# Mutating a nanobody against a lactose/cellobiose transporter subunit

The surface this nanobody covers is built from helices and the loop that joins them, with polar and charged side chains lying among hydrophobic ones. It belongs to the target, PTS lactose/cellobiose transporter subunit IIA from Holdemania. All structures and binding outcomes here are computed predictions, not measurements.

Target sequence: MKYTNEDLNQVAMQIILHAGNGRTILNSIFEKLDENPEHFLKEAKKEITEAHKLQTGVLQTTINDDNFHPTLLFSHAQDTLMSIYSEYHTTVNLLKLKRFLQDQPHE

Starting nanobody: EVQLVESGGGVVQPGGSLRLSCAASGFALSDYPMYWYRQAAGIERELIASIYLLGDTDYVDSVKGRFTISRDNSENTMYLQMNSLRAEDTGLYYCASFVFDRRDPSRITRYWGQGTLVTVSS

Predicted complex (target, then binder):
């Protein structure tokens, strides 16, 4: 499958949409701290993974195409996706820290 | 310097199993989506398995249920467990990652290993 610049921008918009949905779900964890976060983490991971699948679909078509150049919007979509991945990882680490502090014995 | 080195290929009978390894150096494979491709004689490389940054996986239909991609971040190594092997699985197996250039986002660097040969025959 070959991607025109219009096709790349359409995929880029879908990547940005899924990344944004993931961010919104992650933010819900911090608005609902008394709820079990595992459902929100699972749903955010699903959105981030869908964005990665879209990116992979484009990159797979380029493995034999020496002339492939992503559009500016497609490159921006990659940056947005990496930003949301970083937010996911940070959220997981904050939740680990929260569990550690709750499990500390009192002296 | 980034390097990907595959190992674990060999000759196996139909129905048998193999485990391929992809050792990465020069970058943390946990920071990038990682892929297994295969190439049969006379055919272009085919993406067969993907593992994404958060551990989710995806497979081409012909290997679903038989192959499992995984990674061990502490050893910076990715694996492909291949079960119920068929003659059609014969080919050269590559690990890969594709990285956008930090200084030039219009440029993608494609890292490939050298490949490891899997032969499924009686």
């Amino acid at each position: 499958m070959k991607y025109t610049n219009e096709d790349l921008n359409q995929v880029a918009m879908q990547i940005i949409l899924h990344a944004g949905n993931g961010r919104t779900i992650l933010n819900s964890i911090f608005e609902k701290l008394d709820e079990n976060p595992e459902h929100f983490l699972k749903e955010a991971k699903k959105e981030i993974t869908e964005a990665h699948k879209l990116q992979t679909g484009v990159l797979q078509t380029t493995i034999n195409d020496d002339n492939f150049h992503p559009t500016l919007l497609f490159s921006h979509a990659q940056d947005t996706l990496m930003s949301i991945y970083s937010e996911y990882h940070t959220t997981v680490n904050l939740l680990k820290l929260k569990r550690f502090l709750q499990d500390q014995p009192h002296e | 310097e980034v390097q990907l080195v595959e190992s674990g290929g060999g000759v196996v009978q139909p129905g048998g199993s193999l485990r391929l390894s992809c050792a990465a150096s020069g970058f943390a494979l946990s920071d990038y989506p990682m892929y297994w491709y295969r190439q049969a004689a006379g055919i272009e490389r085919e993406l067969i398995a993907s593992i994404y940054l958060l551990g989710d996986t995806d497979y081409v239909d012909s290997v679903k249920g038989r192959f499992t991609i995984s990674r061990d971040n502490s050893e910076n190594t990715m694996y492909l467990q291949m079960n119920s092997l068929r003659a059609e699985d014969t080919g050269l197996y590559y690990c890969a990652s594709f990285v956008f250039d930090r200084r030039d986002p219009s440029r993608i660097t494609r890292y490939w290993g050298q490949g490891t040969l899997v032969t499924v025959s009686s």

Residues are numbered sequentially along each chain, not by an antibody convention. Each step mutates the reference, meaning the best design so far, and is compared with it. Mutations are always in the binder, whose three variable loops are called CDR1, CDR2 and CDR3.

## Step 1: Y52K and F98V

The binder's Y52, in CDR2, lies against target T49, H52 and K53, while its F98, in CDR3, meets target L59 and I63. What happens when they become lysine and valine?

The design ranks far lower, and both mutations are dropped. It cannot be placed on the target with confidence, so there are no new contacts to interpret. Losing aromatic packing is a plausible cause, but this step cannot separate the two mutations.

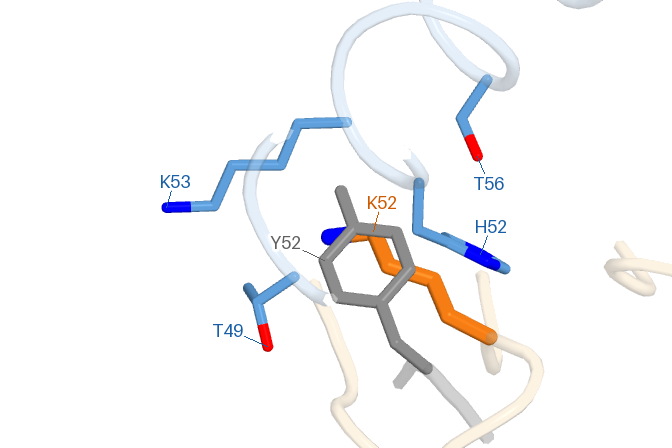
Y52K is shown with the old side chain in gray, the new one in orange, and target T49, H52, K53 and T56 in blue. Throughout, dashed lines are the polar contacts of just the one model drawn; the discussion ignores those that don't recur across predictions.

## Step 2: G55D

G55, in CDR2, makes no lasting contact with the target. Does an aspartate here matter?

The ranking is essentially unchanged, and the reference keeps glycine. The aspartate finds no steady partner either, which probably explains why its charge has so little effect.

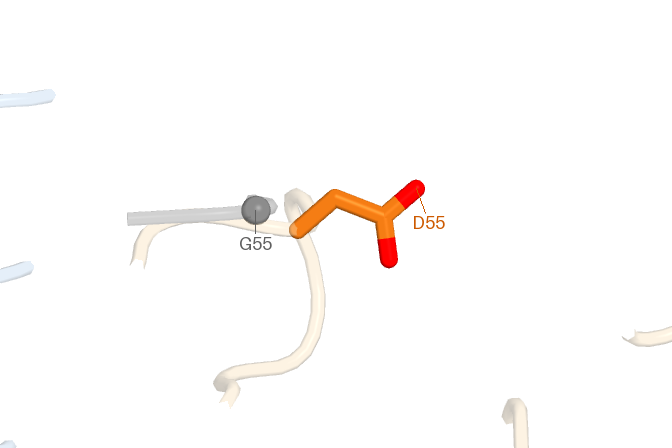
G55D is shown with no target residue near enough to draw.

## Step 3: F98I

The ring of binder F98 rests on target L59 and I63. How does isoleucine compare?

The two are about level by the score, and F98 stays. Isoleucine holds on to target L59 but loses I63, suggesting that a smaller hydrophobic side chain can suffice here.

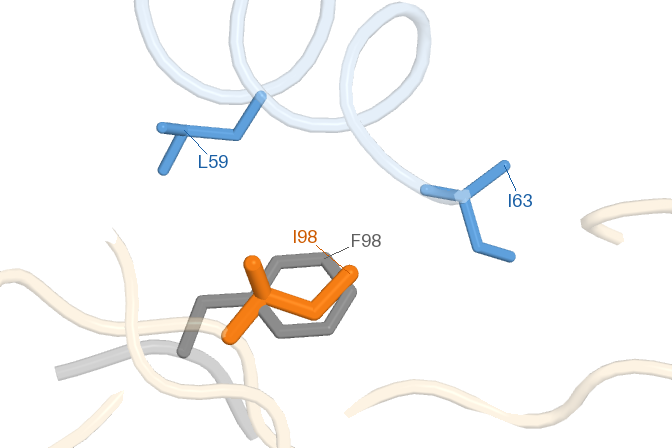
F98I is shown beside target L59 and I63.

## Step 4: P33V

P33, in CDR1, only grazes target H52. What does valine do in its place?

It outperforms proline in silico, and P33V enters the reference. Valine settles against target H52, and this fuller contact may account for the gain, even though binder F100 loses touch with target P70.

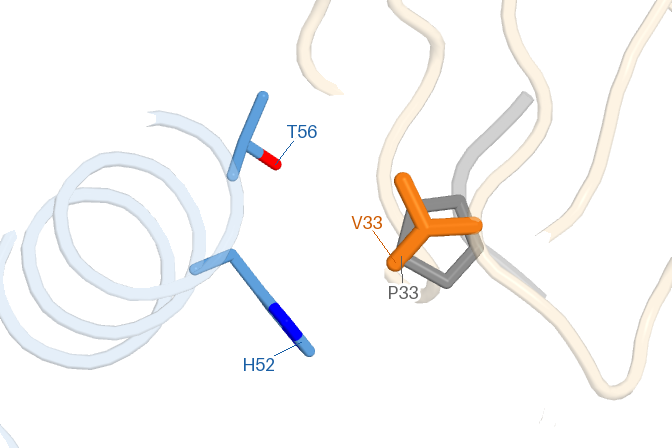
P33V is shown near target H52 and T56.

## Step 5: V33N

The binder's new V33 offers target H52 a purely nonpolar contact. What follows from a switch to polar asparagine?

The design ranks higher, so V33N is carried forward. Asparagine still lies against target H52 and now hydrogen-bonds to it, while binder R110 gains contact with target I63. A histidine ring has nitrogens available for hydrogen bonding, so a compact amide probably complements it better than a hydrocarbon does.

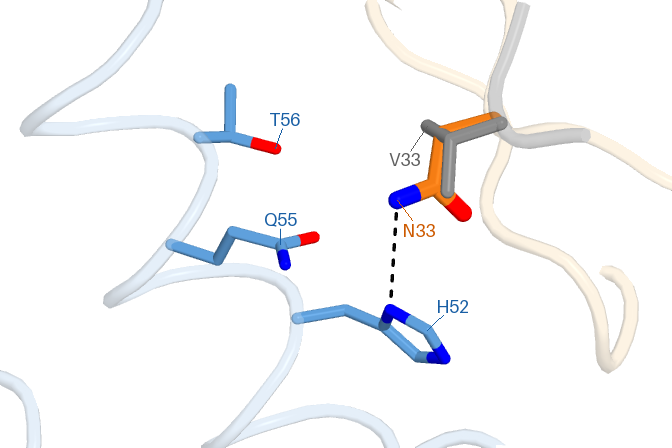
V33N is shown with target H52, Q55 and T56.

## Step 6: F100L

F100, in CDR3, nestles among target Q55, L59, F74, S75 and Q78. How does leucine fare there?

Leucine is inferior by the score, and F100 remains. Of those target partners it retains only S75 and Q78. Binder I108 picks up target L59, but apparently cannot make up for the reach of the broad ring.

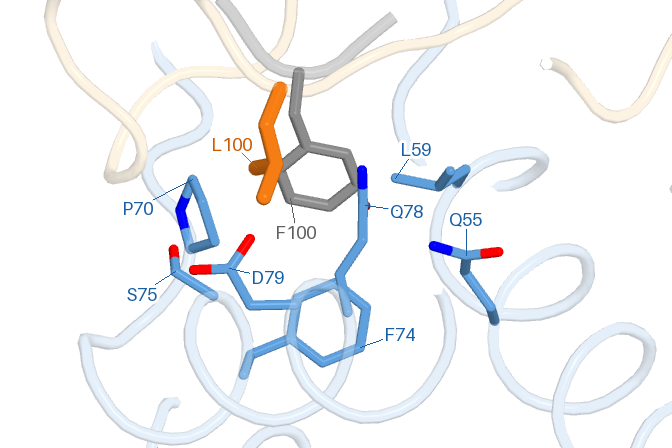
F100L is shown amid target residues including Q55, L59, F74, S75 and Q78.

## Step 7: R110D

R110, in CDR3, hydrogen-bonds to the backbone of target T62 and D65 and to the T62 side chain, and leans on T62 and I63. What is the effect of aspartate?

The mutation is predicted to destabilize the complex greatly and is discarded. Aspartate makes no steady contact, although binder I108 again gains target L59. The likely reason is that arginine is long and donates hydrogen bonds, whereas aspartate is short and cannot donate to backbone carbonyls. Nearby target D65 and D66 may also repel it.

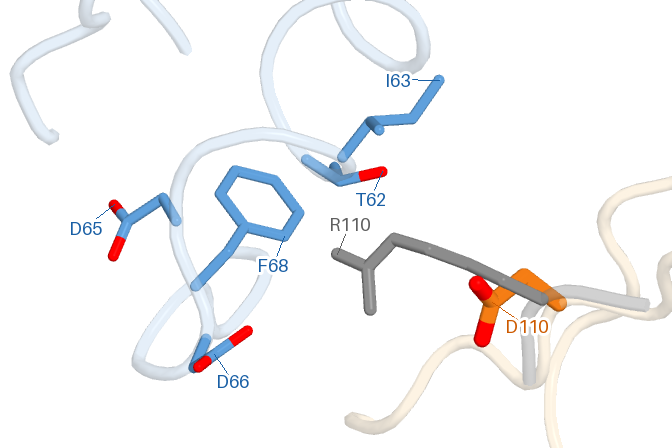
R110D is shown with target T62, I63, D65, D66 and F68.

## Step 8: N33D and R107K

Binder N33 touches and hydrogen-bonds to target H52, and R107, in CDR3, touches target H69. What comes of exchanging them for their close relatives, aspartate and lysine?

The pair underperforms in silico, leaving the reference as it is. Aspartate keeps both interactions with target H52, but lysine has no steady partner. The cost could lie in the lost H69 contact, the new negative charge at position 33, or both.

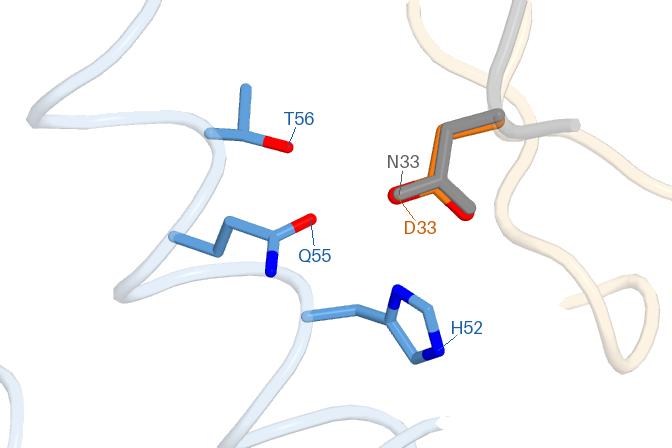
N33D is shown near target H52, Q55 and T56.

## Step 9: Y35T

Y35, in CDR1, sits against target T56 and hydrogen-bonds to it. Threonine also carries a hydroxyl, so how does it compare?

It ranks far lower, and Y35 is retained. No reliable binding arrangement emerges for this design. Presumably a hydroxyl so close to the backbone cannot reach where tyrosine's does, and the missing ring leaves a gap.

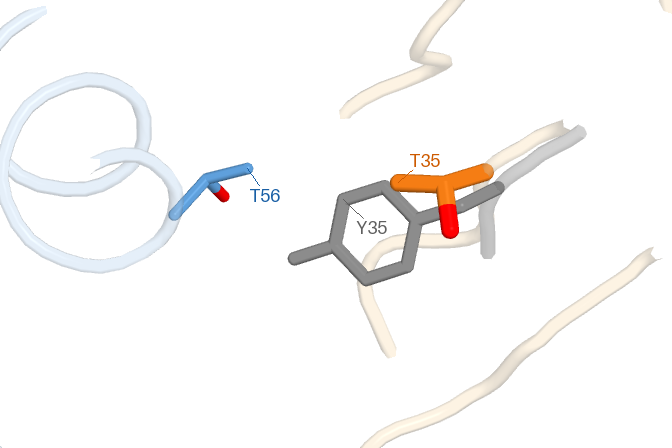
Y35T is shown beside target T56.

## Step 10: A28T and N33P

In CDR1, A28 has no steady target contact, while N33 is hydrogen-bonded to target H52. What happens with threonine at 28 and the original proline at 33?

This combination is inferior by the score and is not kept. Threonine finds no partner, and proline merely brushes target H52 and Q55, though binder F100 regains target P70. Steps 4 and 5 point to the weakened H52 contact as the likely cause, but A28T is not tested alone.

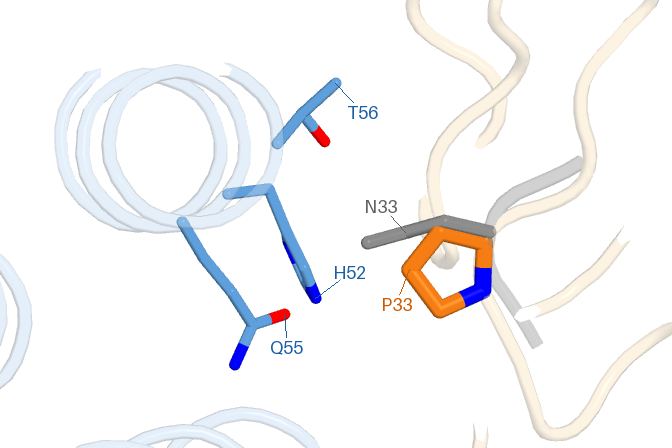
N33P is shown with target H52, Q55 and T56.

## Step 11: Y52H

Binder Y52 spans target T49, H52 and K53. How does histidine, another aromatic residue, perform?

It underperforms by a wide margin in silico, so tyrosine stays. The new histidine hydrogen-bonds to target T49 and touches target H52 and Y85, but leaves K53. Elsewhere, binder Y37 gains a hydrogen bond to target Q60 and binder F100 reaches target P70, while binder L47 and R110 lose target Q60 and I63, respectively. The smaller ring may cover the helix less well and shift the binder in ways that new hydrogen bonds do not repay.

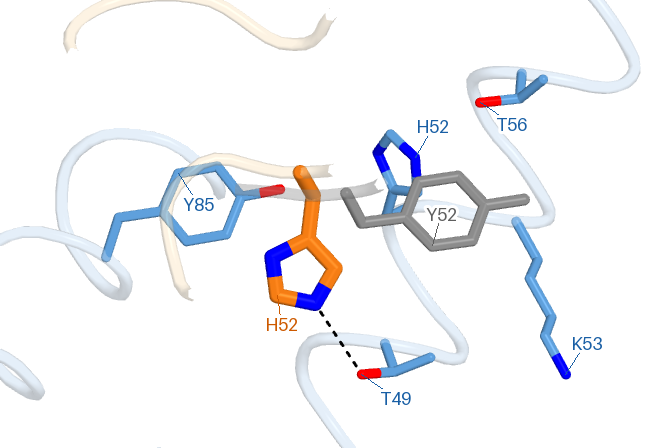
Y52H is shown among target T49, H52, K53, T56 and Y85.

## Step 12: F100I

Binder F100 contacts target Q55, L59, F74, S75 and Q78. What does isoleucine, branched closer to the backbone than leucine, do here?

The design ranks lower, and the reference stands. Isoleucine touches target P70, F74, S75 and Q78, with a backbone hydrogen bond to Q78, but misses Q55 and L59. Binder I108 gains target L59, and binder R110 loses target I63. Leucine gives up Q55 and L59 too, which suggests that reaching them is part of the ring's value.

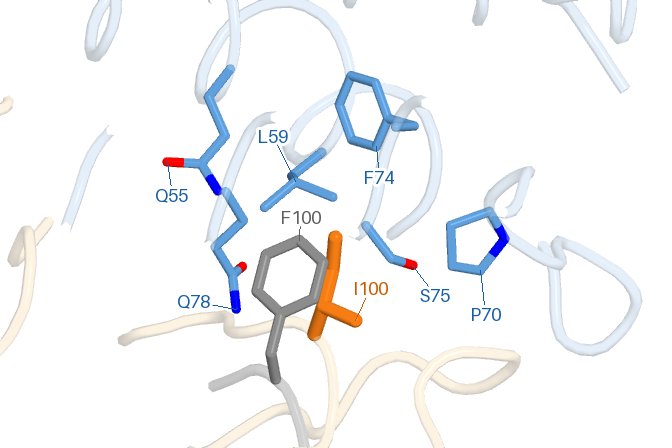
F100I is shown with target Q55, L59, P70, F74, S75 and Q78.

## Step 13: L54P and S106K

L54, in CDR2, touches target K45, I48, Y85 and Y88 and makes a backbone hydrogen bond to K45. S106, in CDR3, skims target H69, P70 and S75. What results from proline at 54 and lysine at 106?

Together they are predicted to stabilize the complex, and both join the reference. Proline gives up the hydrogen bond and target Y88, but keeps K45, I48 and Y85 and adds H52. Lysine lies along target L72 and makes a backbone hydrogen bond to H69. Binder L53 also gains a backbone hydrogen bond to target Y85, and binder F100 reaches target P70. Proline may steady CDR2 while lysine seats CDR3, but neither can be credited alone.

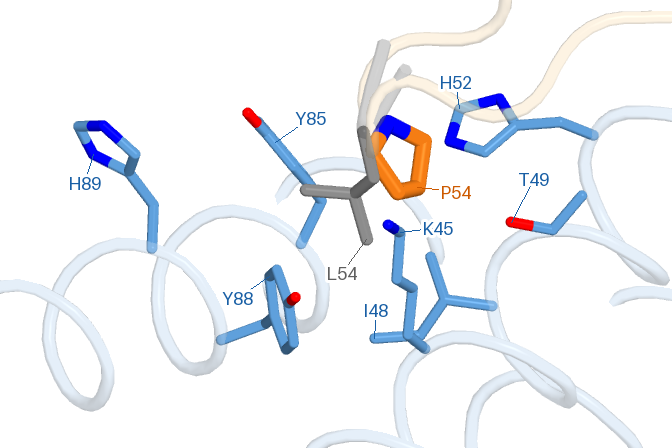
L54P is shown amid target residues including K45, I48, H52, Y85 and Y88.

## Step 14: F98M and F100S

Binder F98 covers target L59 and I63, and binder F100 now meets target Q55, L59, P70, F74, S75 and Q78. What if they become methionine and serine?

The result is far inferior by the score, and neither mutation is kept. Methionine holds only target L59, serine has no steady contact, and binder K106 loses its backbone hydrogen bond to target H69. Since position 98 tolerates losing I63 in step 3, emptying the space around position 100 is the likelier cause, though it is not isolated here.

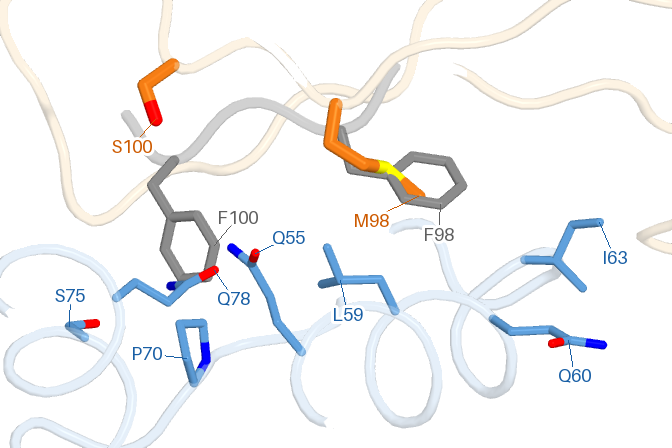
F98M and F100S are shown with target Q55, L59, Q60, I63, P70, S75 and Q78.

## Step 15: K106R

Binder K106 touches target L72 and makes a backbone hydrogen bond to target H69. Does arginine change anything?

It ranks about the same, so lysine remains. Arginine reproduces both interactions, which probably depend on the backbone and the side chain's hydrocarbon stem more than on its charged tip.

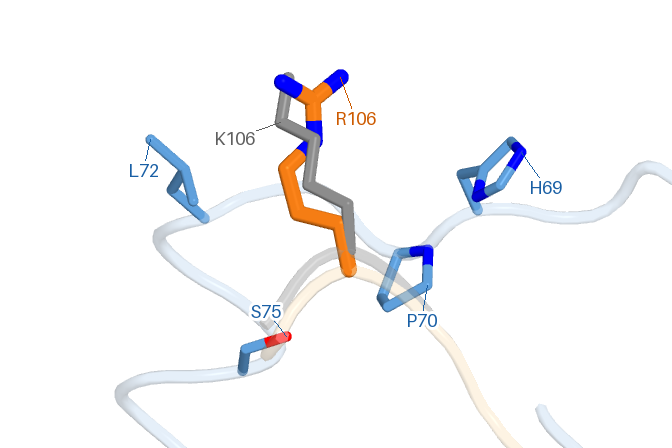
K106R is shown near target H69, P70, L72 and S75.

## Step 16: Y52M

In the current reference, binder Y52 lies across target T49, H52, K53 and T56. How does flexible, hydrophobic methionine fare?

Y52M is predicted to destabilize the complex severely and is set aside. Methionine keeps target H52 and K53 but loses both threonines. Taken with the histidine and lysine designs, this suggests that the site favors tyrosine's large, flat surface.

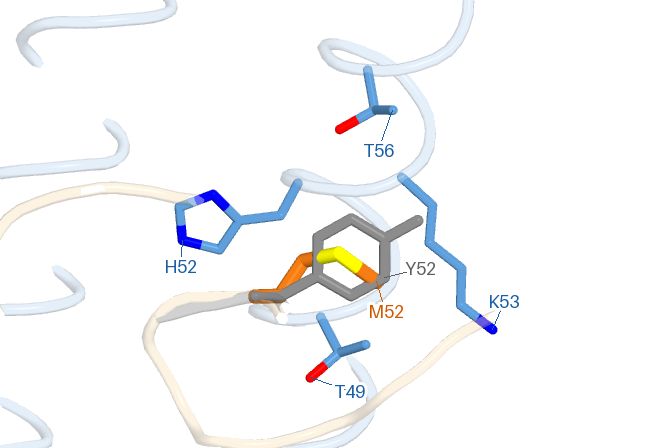
Y52M is shown with target T49, H52, K53 and T56.

## Step 17: Y35L

Binder Y35 gives target T56 both close contact and a hydrogen bond. What happens with nonpolar leucine?

The design ranks lower, and tyrosine is kept. Leucine still touches target T56, and binder N33 now hydrogen-bonds to that residue. However, binder P54 loses target I48, and binder K106 loses its backbone hydrogen bond to target H69. Leucine's bulk may preserve part of tyrosine's role, which would explain why it costs less than threonine.

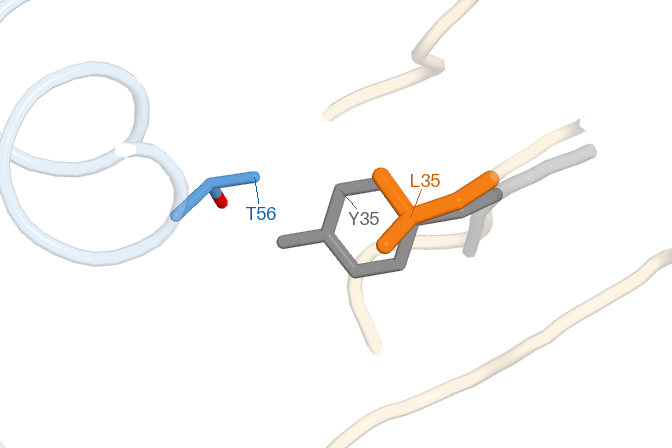
Y35L is shown beside target T56.

## The resulting design and what this target wants

The best design overall is the reference from step 13. It carries P33N, L54P and S106K, ranks far higher than the start, and has a confidently predicted interface.

Final nanobody: EVQLVESGGGVVQPGGSLRLSCAASGFALSDYNMYWYRQAAGIERELIASIYLPGDTDYVDSVKGRFTISRDNSENTMYLQMNSLRAEDTGLYYCASFVFDRRDPKRITRYWGQGTLVTVSS

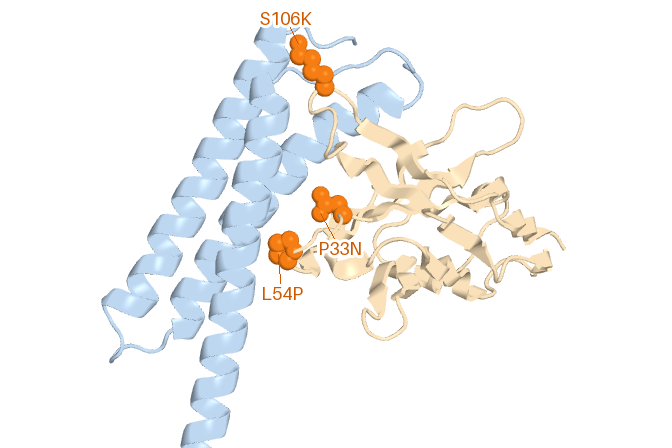
The whole final complex is shown with the target in pale blue, the binder in pale orange, and the side chains that differ from the start as orange spheres.

The predictions favor large aromatic side chains at three binder positions: tyrosine at 35 to hydrogen-bond with target T56, tyrosine at 52 to cover the target helix from T49 to T56, and phenylalanine at 100 to bridge from target Q55 and L59 to F74 and Q78. They also favor arginine at 110, a long hydrogen-bond donor for target T62.

Around these anchors, the preferred partner for target H52 is a compact, neutral hydrogen-bonding residue, asparagine, at binder position 33. Proline at 54 and lysine at 106 are favored as a pair, with arginine serving about equally at 106. Position 98 accepts either phenylalanine or isoleucine against target L59, and position 55 tolerates aspartate.

The predictions argue against shrinking the aromatic anchors or placing an acid at 110. Keeping just one feature of an anchor, whether its hydroxyl, its aromaticity or its hydrophobicity, is not enough in the variants tried, probably because this surface also calls for the side chain's size and reach.